The starting design is a 64-residue minibinder that rests two helices against an HNH nuclease domain-containing protein from Pseudomonadota.

Starting binder: MIDMSDPEFQRVFAHIVVYLRLAREAGQSNEELYEDFQLAYKEFGFDNSEEEFKELFEMVLKRI

Target: METLILTLDRAGLPQAWVGIDEAITYHAKRLVAWSAGNHVCEYRGGIQRDGRRSRIETQSILALRGDGHASRLFARAPAVSNELLFARDRHLCAYCGAGFGRRDLSCDHVLPVSKGGRHVWTNIVTACRGCNSQKADRTPEQARMPLLYVPYTPNRHEHFILRNRHILADQMAFLMSGVPRTSRLRV

Predicted structure:
């Protein structure tokens, strides 16, 4: 029960993932300029005298008028978290290339913090605990452990894809239009 | 003049085409599409003359 509606600003940029109740509120307040995509429906309320429930419905993509009520987190890279990092890297260890469950993965600083490395998207990769321990406090060059992929900062469209586990096909088609050709999300 | 071979331009242009195709299917007029096109294009950091915008918009219309 976690289907979300994608909202867009006037420039066509992803603005927020919102629940169906908030989406219906945008329609009721006439904040929707237009909508697109397949209909998302939920049944709400008590059973009526005819045995049916009320049905609420909206399209999966809403283009909002003006600034709407959505977050204004534009311009900034998404905050680093292990969940987003592992998703960016498709749960693949950067050093051995194998896939692991979340409990067996860790964040590795490519340039270690002790050597001046920062905790930023371009200096972190997903590593299994074995490879991370083997690398220890060394650079990949010092450990003779070359990276199998290059760390990158997700762009706005990539961030939206990484944040939602239940993206509808029409929402994904739209979001992918803003994803770079070199993104691991395209593999 | 915009470098049509620039990969960043190509990505932005493709995204704008997808966005405006949805807007057209939702019933927006060509005037409304042009306003959104200009806003979107400038938001991605491209700033061009009115003539260049009109030329680019005609290219978009052929793709949507």
């Amino acid at each position: 029960m976690e289907t979300l509606i994608l909202t867009l600003d006037r420039a066509g940029l992803p603005q927020a993932w919102v629940g169906i109740d908030e989406a219906i509120t945008y329609h009721a307040k006439r904040l929707v300029a237009w909508s697109a995509g397949n209909h998302v429906c939920e049944y709400r309320g008590g059973i009526q005298r005819d045995g049916r429930r009320s049905r609420i419905e909206t399209q999966s993509i809403l283009a909002l008028r003006g600034d709407g009520h959505a977050s204004r987190l534009f311009a900034r890279a998404p905050a680093v978290s292990n969940e987003l990092l592992f998703a960016r890297d498709r749960h693949l260890c950067a050093y051995c290339g194998a896939g692991f469950g979340r409990r067996d993965l860790s964040c590795d600083h490519v340039l270690p913090v002790s050597k001046g490395g920062r905790h930023v998207w371009t200096n972190i990769v997903t590593a299994c605990r074995g490879c991370n321990s083997q690398k220890a406090d060394r650079t990949p060059e010092q450990a003779r452990m070359p990276l199998l992929y290059v760390p990158y900062t997700p762009n706005r469209h990539e961030h939206f894809i990484l944040r939602n586990r239940h993206i509808l096909a029409d929402q994904m088609a739209f979001l992918m239009s803003g994803v770079p050709r070199t993104s691991r999300l395209r593999v | 003049m915009i470098d049509m071979s620039d990969p960043e331009f190509q990505r932005v242009f493709a995204h704008i085409v997808v966005y405006l195709r949805l807007a057209r299917e939702a019933g927006q007029s060509n005037e409304e599409l042009y306003e959104d096109f200009q806003l979107a294009y400038k938001e991605f950091g491209f700033d061009n003359s009115e003539e260049e915008f009109k030329e680019l918009f005609e290219m978009v219309l052929k793709r949507i």

On the binder's first helix, Arg11, His15 and Val18 meet the target stretch from Phe174 to Pro180, while Tyr19 and Leu22 bridge target Phe174 and Trp34. Binder Ala23, Ala26 and the loop residue Gln28 also gather around that tryptophan. The second helix lies along the target loop from Arg10 to Leu13.

The structures here, and every verdict on binding, are computed rather than measured. Each mutant is made from and compared with the reference, the best design so far. Replacements are always in the binder.

Problem: Does binding rise after changing arginine 11 to tyrosine, glutamate 43 to aspartate and phenylalanine 44 to tyrosine?

Solution: No, it is predicted to fall. Tyr11 keeps the hydrogen bond to the backbone of target Gly178 and adds one to target Asn155. However, positions 43 and 44 let go of target Ala11 and Leu13, which may outweigh that gain.

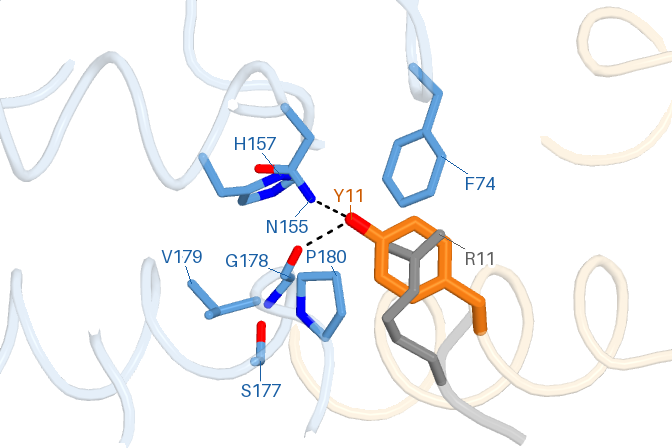
Arginine 11 to tyrosine near target Asn155 and Gly178, with the old side chain gray, the new one orange and target residues blue. Dashes in these pictures mark polar contacts in a single prediction; the discussion ignores those that don't recur across predictions.

Problem: What are histidine 15 to serine and tyrosine 19 to glutamate likely to do to binding?

Solution: Diminish it sharply, the prediction says, with no reliable placement of the binder. Both original rings lie against target Phe174, so a small polar group and a charge probably cover this greasy surface poorly.

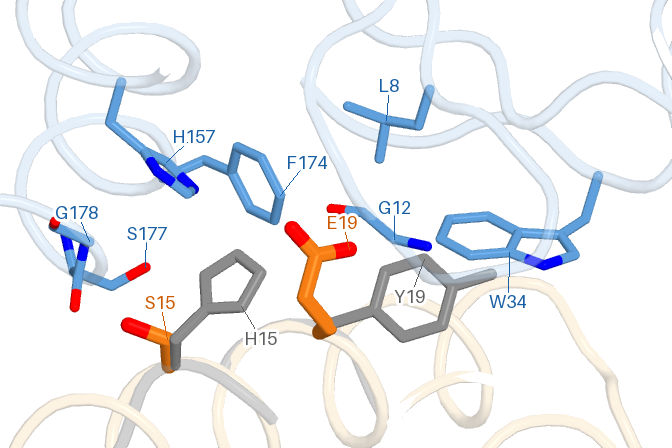
Histidine 15 to serine and tyrosine 19 to glutamate, overlaid on the reference pose near target Trp34 and Phe174.

Problem: Do alanine 23 to valine, glutamine 28 to phenylalanine and leucine 39 to isoleucine make the binder bind better?

Solution: No, modelled binding is far worse. In the reference, Ala23 and Gln28 touch target Trp34, and Leu39 touches target Arg10 and Ala11. Extra bulk or branching may spoil that fit, but the mutant's position is too uncertain to tell.

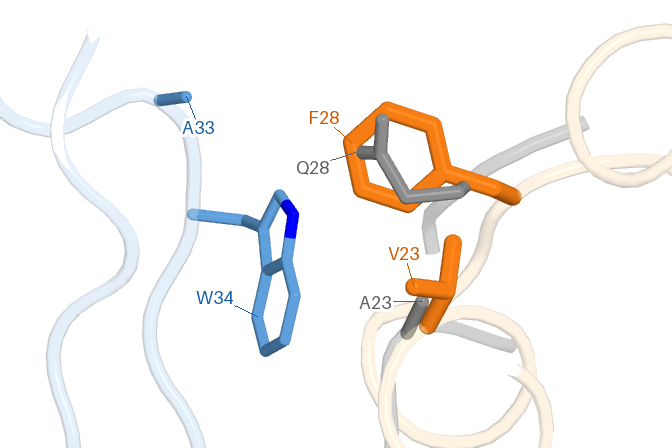
Alanine 23 to valine and glutamine 28 to phenylalanine beside target Ala33 and Trp34.

Problem: Does binding rise with arginine 11 to lysine, alanine 26 to leucine and glutamate 43 to aspartate?

Solution: No, it is predicted to fall steeply, and no dependable complex emerges. The original residues touch target Gly178, Trp34 and Ala11, respectively. Every charge is preserved, which suggests that shape and reach matter here.

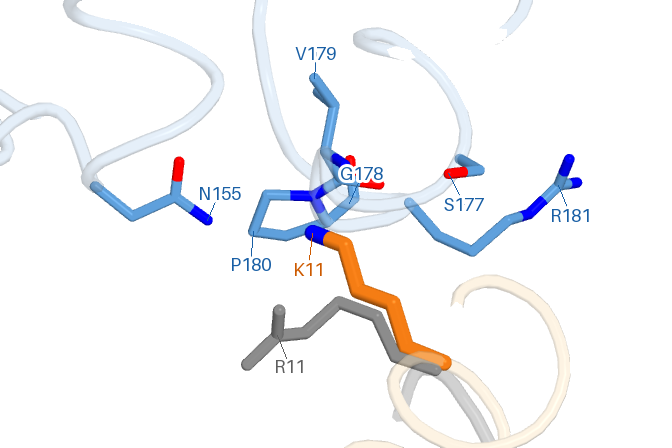
Arginine 11 to lysine, overlaid on the reference pose near target Gly178 and Pro180.

Problem: How are alanine 23 to lysine and leucine 39 to isoleucine likely to affect binding?

Solution: They are expected to weaken it greatly, leaving the binder's placement unclear. Lysine may crowd target Trp34, where alanine fits closely. Isoleucine, which branches near the backbone, may suit the helix beside target Ala11 less well than leucine.

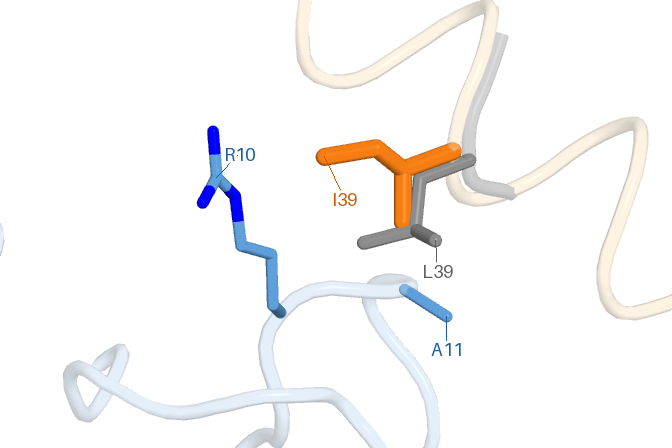
Leucine 39 to isoleucine beside target Arg10 and Ala11.

Problem: Do valine 18 to isoleucine and alanine 23 to valine improve binding?

Solution: No, computed binding is worse. Both positions keep their partners, and binder Leu22 gains target Ile61. Yet binder His15 loses its hydrogen bond to the backbone of target Gly12, and binder Phe44 leaves target Leu13. The larger side chains may shift the whole binder.

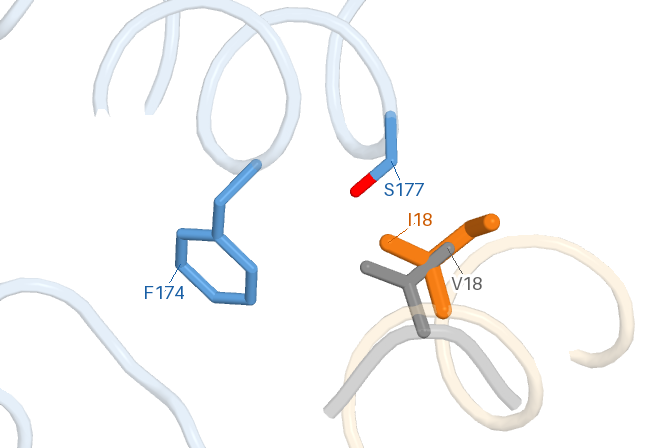
Valine 18 to isoleucine beside target Phe174 and Ser177.

Problem: Does binding rise after changing alanine 14 to glycine and tyrosine 19 to tryptophan?

Solution: Yes, predicted binding rises, and this mutant becomes the reference. Trp19 retains target Gly12, Trp34 and Phe174 while trading target Leu8 for Ala11. Position 14, previously without a steady partner, now grazes target Ser177. The broader ring may fill the site well, though either replacement could be responsible.

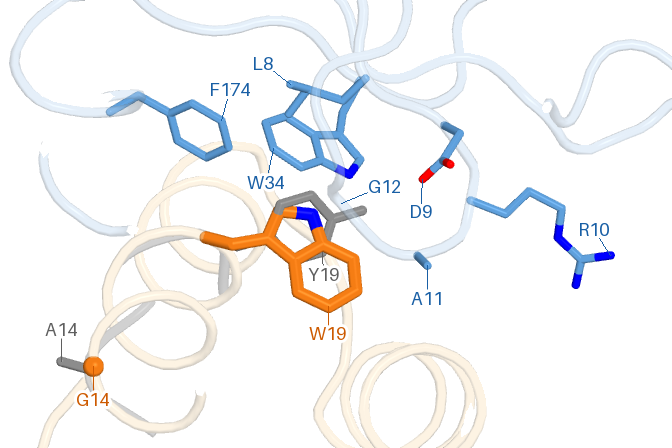
Alanine 14 to glycine and tyrosine 19 to tryptophan, with target Ala11, Gly12, Trp34 and Phe174.

Problem: What are leucine 22 to alanine, alanine 23 to tyrosine and alanine 26 to leucine likely to do?

Solution: Diminish predicted binding severely, with no trustworthy pose. All three original residues touch target Trp34. Shrinking Leu22 probably leaves a gap, while enlarging the alanines may crowd the ring.

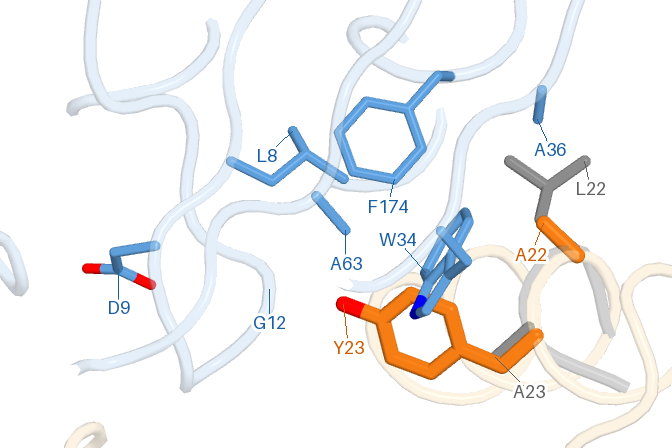
Leucine 22 to alanine and alanine 23 to tyrosine, overlaid on the reference pose near target Trp34, Ala36 and Phe174.

Problem: Do arginine 11 to phenylalanine and glutamate 43 to lysine give better binding?

Solution: No, it is modelled as worse. Lys43 gains a salt bridge with target Asp67, and Phe11 meets target Phe74 and Val179. But phenylalanine cannot supply arginine's hydrogen bond to the backbone of target Gly178, and it loses target Pro180, plausibly the greater costs.

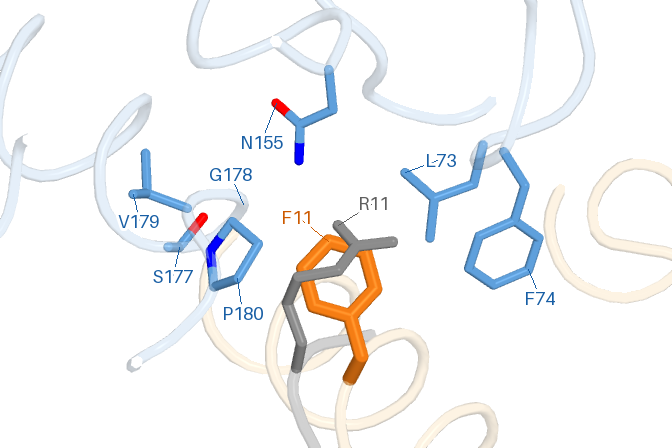
Arginine 11 to phenylalanine among target Phe74, Gly178, Val179 and Pro180.

Problem: Does binding rise with histidine 15 to asparagine and leucine 39 to glutamate?

Solution: No, computed binding plunges, and the arrangement becomes uncertain. His15 hydrogen-bonds to target Gly12, His157 and Ser177, which the shorter asparagine may struggle to span. Glutamate also removes leucine's nonpolar surface beside target Arg10.

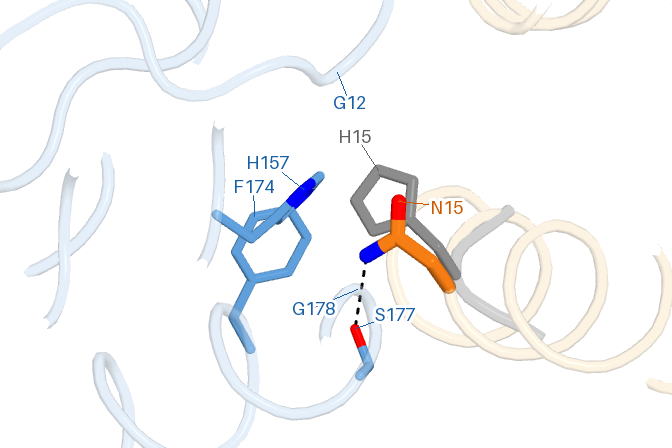
Histidine 15 to asparagine among target Gly12, His157 and Ser177.

Problem: How are leucine 22 to glutamate and aspartate 36 to serine likely to affect binding?

Solution: A large loss is predicted, without a settled pose. Asp36 only brushes target Arg10, whereas Leu22 lies against target Trp34, Ala36 and Phe174. A carboxylate in that nonpolar patch is the likelier cause.

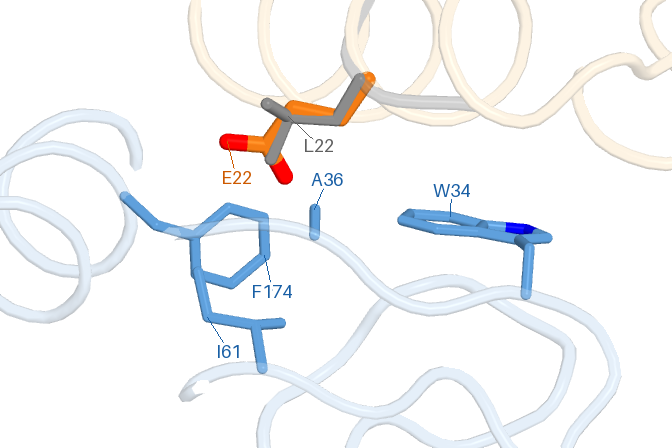
Leucine 22 to glutamate, overlaid on the reference pose near target Trp34, Ala36 and Phe174.

Problem: Do tryptophan 19 to methionine and glutamine 28 to tryptophan strengthen binding?

Solution: No, it is expected to be much weaker. Flexible methionine may fit less firmly between target Trp34 and Phe174, or the new ring at 28 may crowd target Trp34. There is no reliable structure to decide between these ideas.

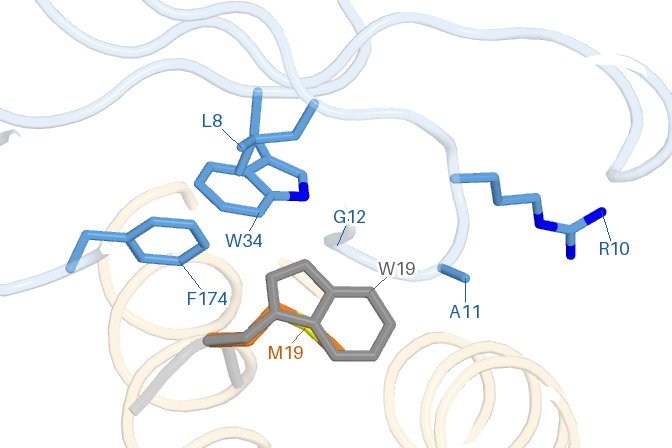
Tryptophan 19 to methionine near target Gly12, Trp34 and Phe174.

Problem: Does binding rise after changing histidine 15 to phenylalanine alone?

Solution: No, predicted binding drops sharply, and the binder cannot be placed with confidence. Phenylalanine offers a ring but no side-chain hydrogen bonds, so this reference may depend on histidine's links to target Gly12, His157 and Ser177.

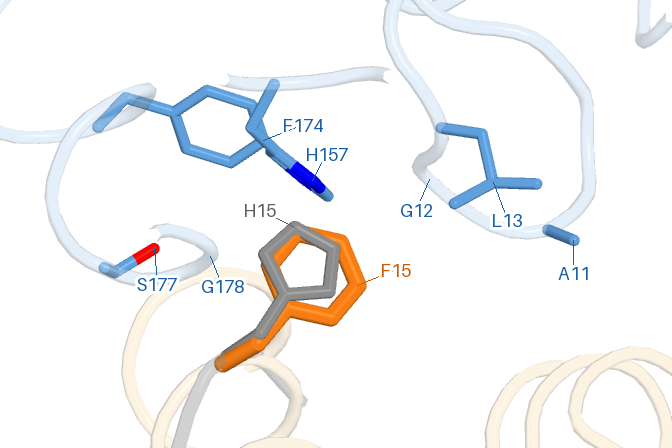
Histidine 15 to phenylalanine near target Gly12, His157, Phe174 and Ser177.

Problem: What are tryptophan 19 to leucine, alanine 40 to serine and phenylalanine 44 to asparagine likely to do?

Solution: Enhance modelled binding, so all three enter the reference. Leu19 still reaches target Gly12, Trp34 and Phe174. Where Ala40 simply touched target Ala11, Ser40 hydrogen-bonds to its backbone, while Asn44 retains only a faint contact with target Leu13. The new bond may help, but its share cannot be separated.

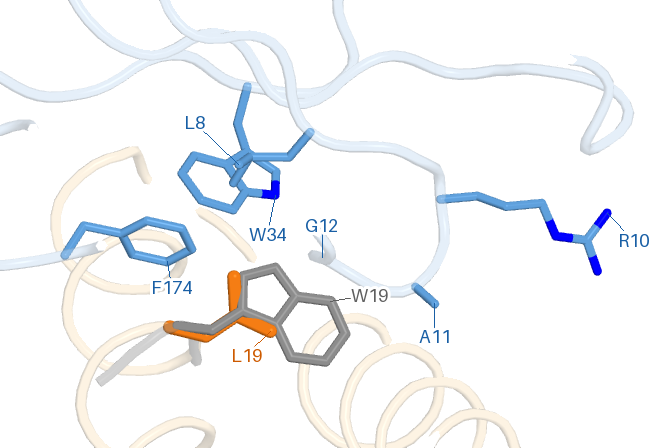
Tryptophan 19 to leucine among target Gly12, Trp34 and Phe174.

Problem: Does aspartate 36 to leucine make the binder bind better?

Solution: Yes, computed binding goes up, and this mutant is the new reference. Asp36 merely skims target Trp34, whereas Leu36 settles against target Ala11. This lone replacement earns the credit, probably because a nonpolar side chain suits alanine's methyl group better than a charge does.

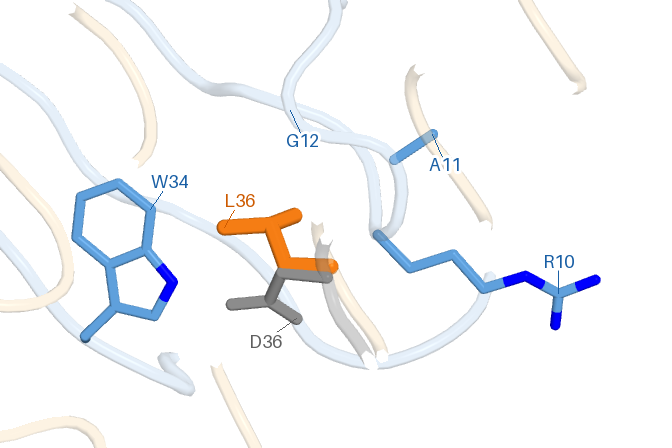
Aspartate 36 to leucine near target Ala11 and Trp34.

Problem: Does binding rise with arginine 11 to asparagine and glutamine 28 to serine?

Solution: No, it is predicted to fall. Asn11 loses the hydrogen bond to target Gly178 and the close packing through target Pro180, and Ser28 hardly reaches target Trp34. Both side chains appear too short.

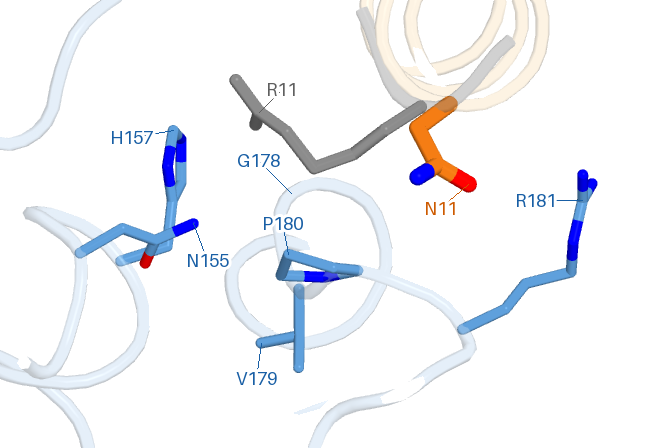
Arginine 11 to asparagine near target Gly178, Pro180 and Arg181.

Problem: What are histidine 15 to phenylalanine and valine 18 to alanine likely to do to binding?

Solution: Likely nothing, by prediction, so the reference stays. Phe15 gives up histidine's hydrogen bonds but nestles among target Leu13, His157, Phe174 and Gly178, while Ala18 loosens contact with target Ser177. Phenylalanine was very costly earlier, so the smaller neighbour or the intervening replacements may make room for it.

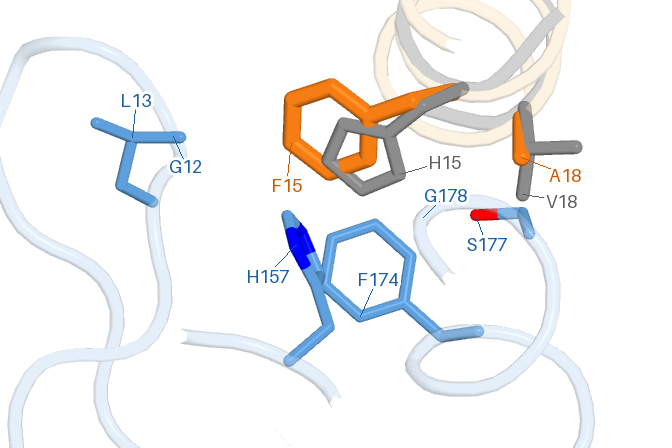
Histidine 15 to phenylalanine and valine 18 to alanine near target Leu13, His157, Phe174 and Ser177.

Problem: Does leucine 22 to lysine improve binding?

Solution: No, modelled binding stays about the same, and the reference keeps leucine. Lys22 touches the same target residues, Trp34, Ala36 and Phe174. Its long carbon chain probably stands in for leucine while its charged tip reaches water.

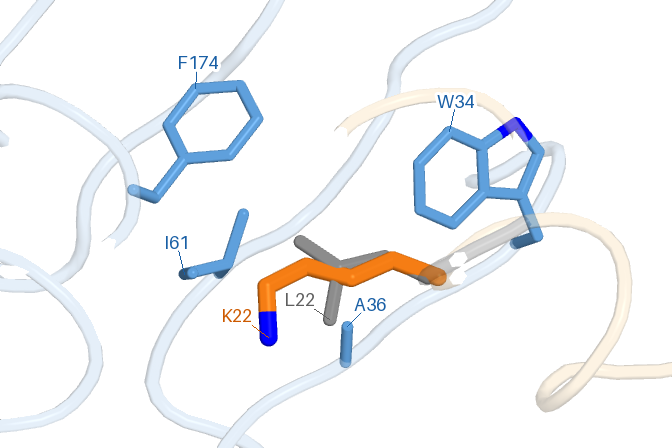
Leucine 22 to lysine beside target Trp34, Ala36 and Phe174.

The best design overall carries alanine 14 to glycine, tyrosine 19 to leucine, aspartate 36 to leucine, alanine 40 to serine and phenylalanine 44 to asparagine. It is predicted to bind far better than the start, with a confidently modelled interface.

Final binder: MIDMSDPEFQRVFGHIVVLLRLAREAGQSNEELYELFQLSYKENGFDNSEEEFKELFEMVLKRI

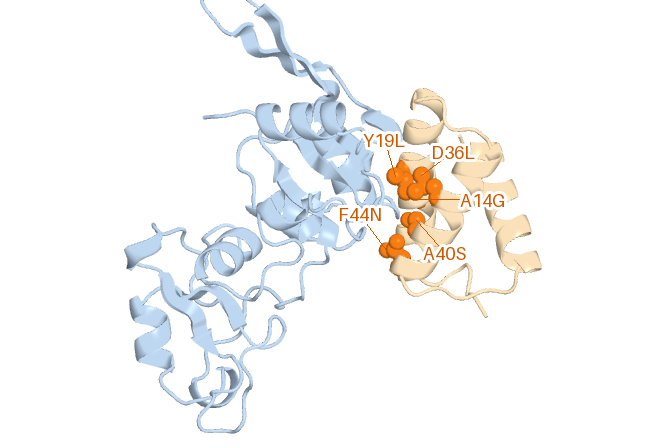
The final complex, with the target pale blue, the binder pale orange and side chains that differ from the start as orange spheres.

Against this target, the predictions favor nonpolar packing across target Trp34 and Phe174 from binder positions 19 and 22. Leucine serves at both, and lysine is tolerated at 22. Around the same tryptophan, they favor keeping binder Ala23 and Ala26 small and retaining Gln28. Binder position 11 does best with arginine, which reaches the backbone of target Gly178. At binder position 15, histidine is the safer choice, offering both a ring and hydrogen bonds, while tolerance of phenylalanine depends on its surroundings.

On the second helix, the predictions favor enclosing target Ala11 with binder Leu36, Leu39 and Glu43, plus a hydrogen bond to its backbone from binder Ser40. They discourage bulk at binder positions 23, 26 and 28, glutamate at 19, 22 or 39, isoleucine at 39, and shorter side chains at 11, 15 or 43. These warnings come from combined replacements, so each is less certain than the predicted benefit of leucine at 36.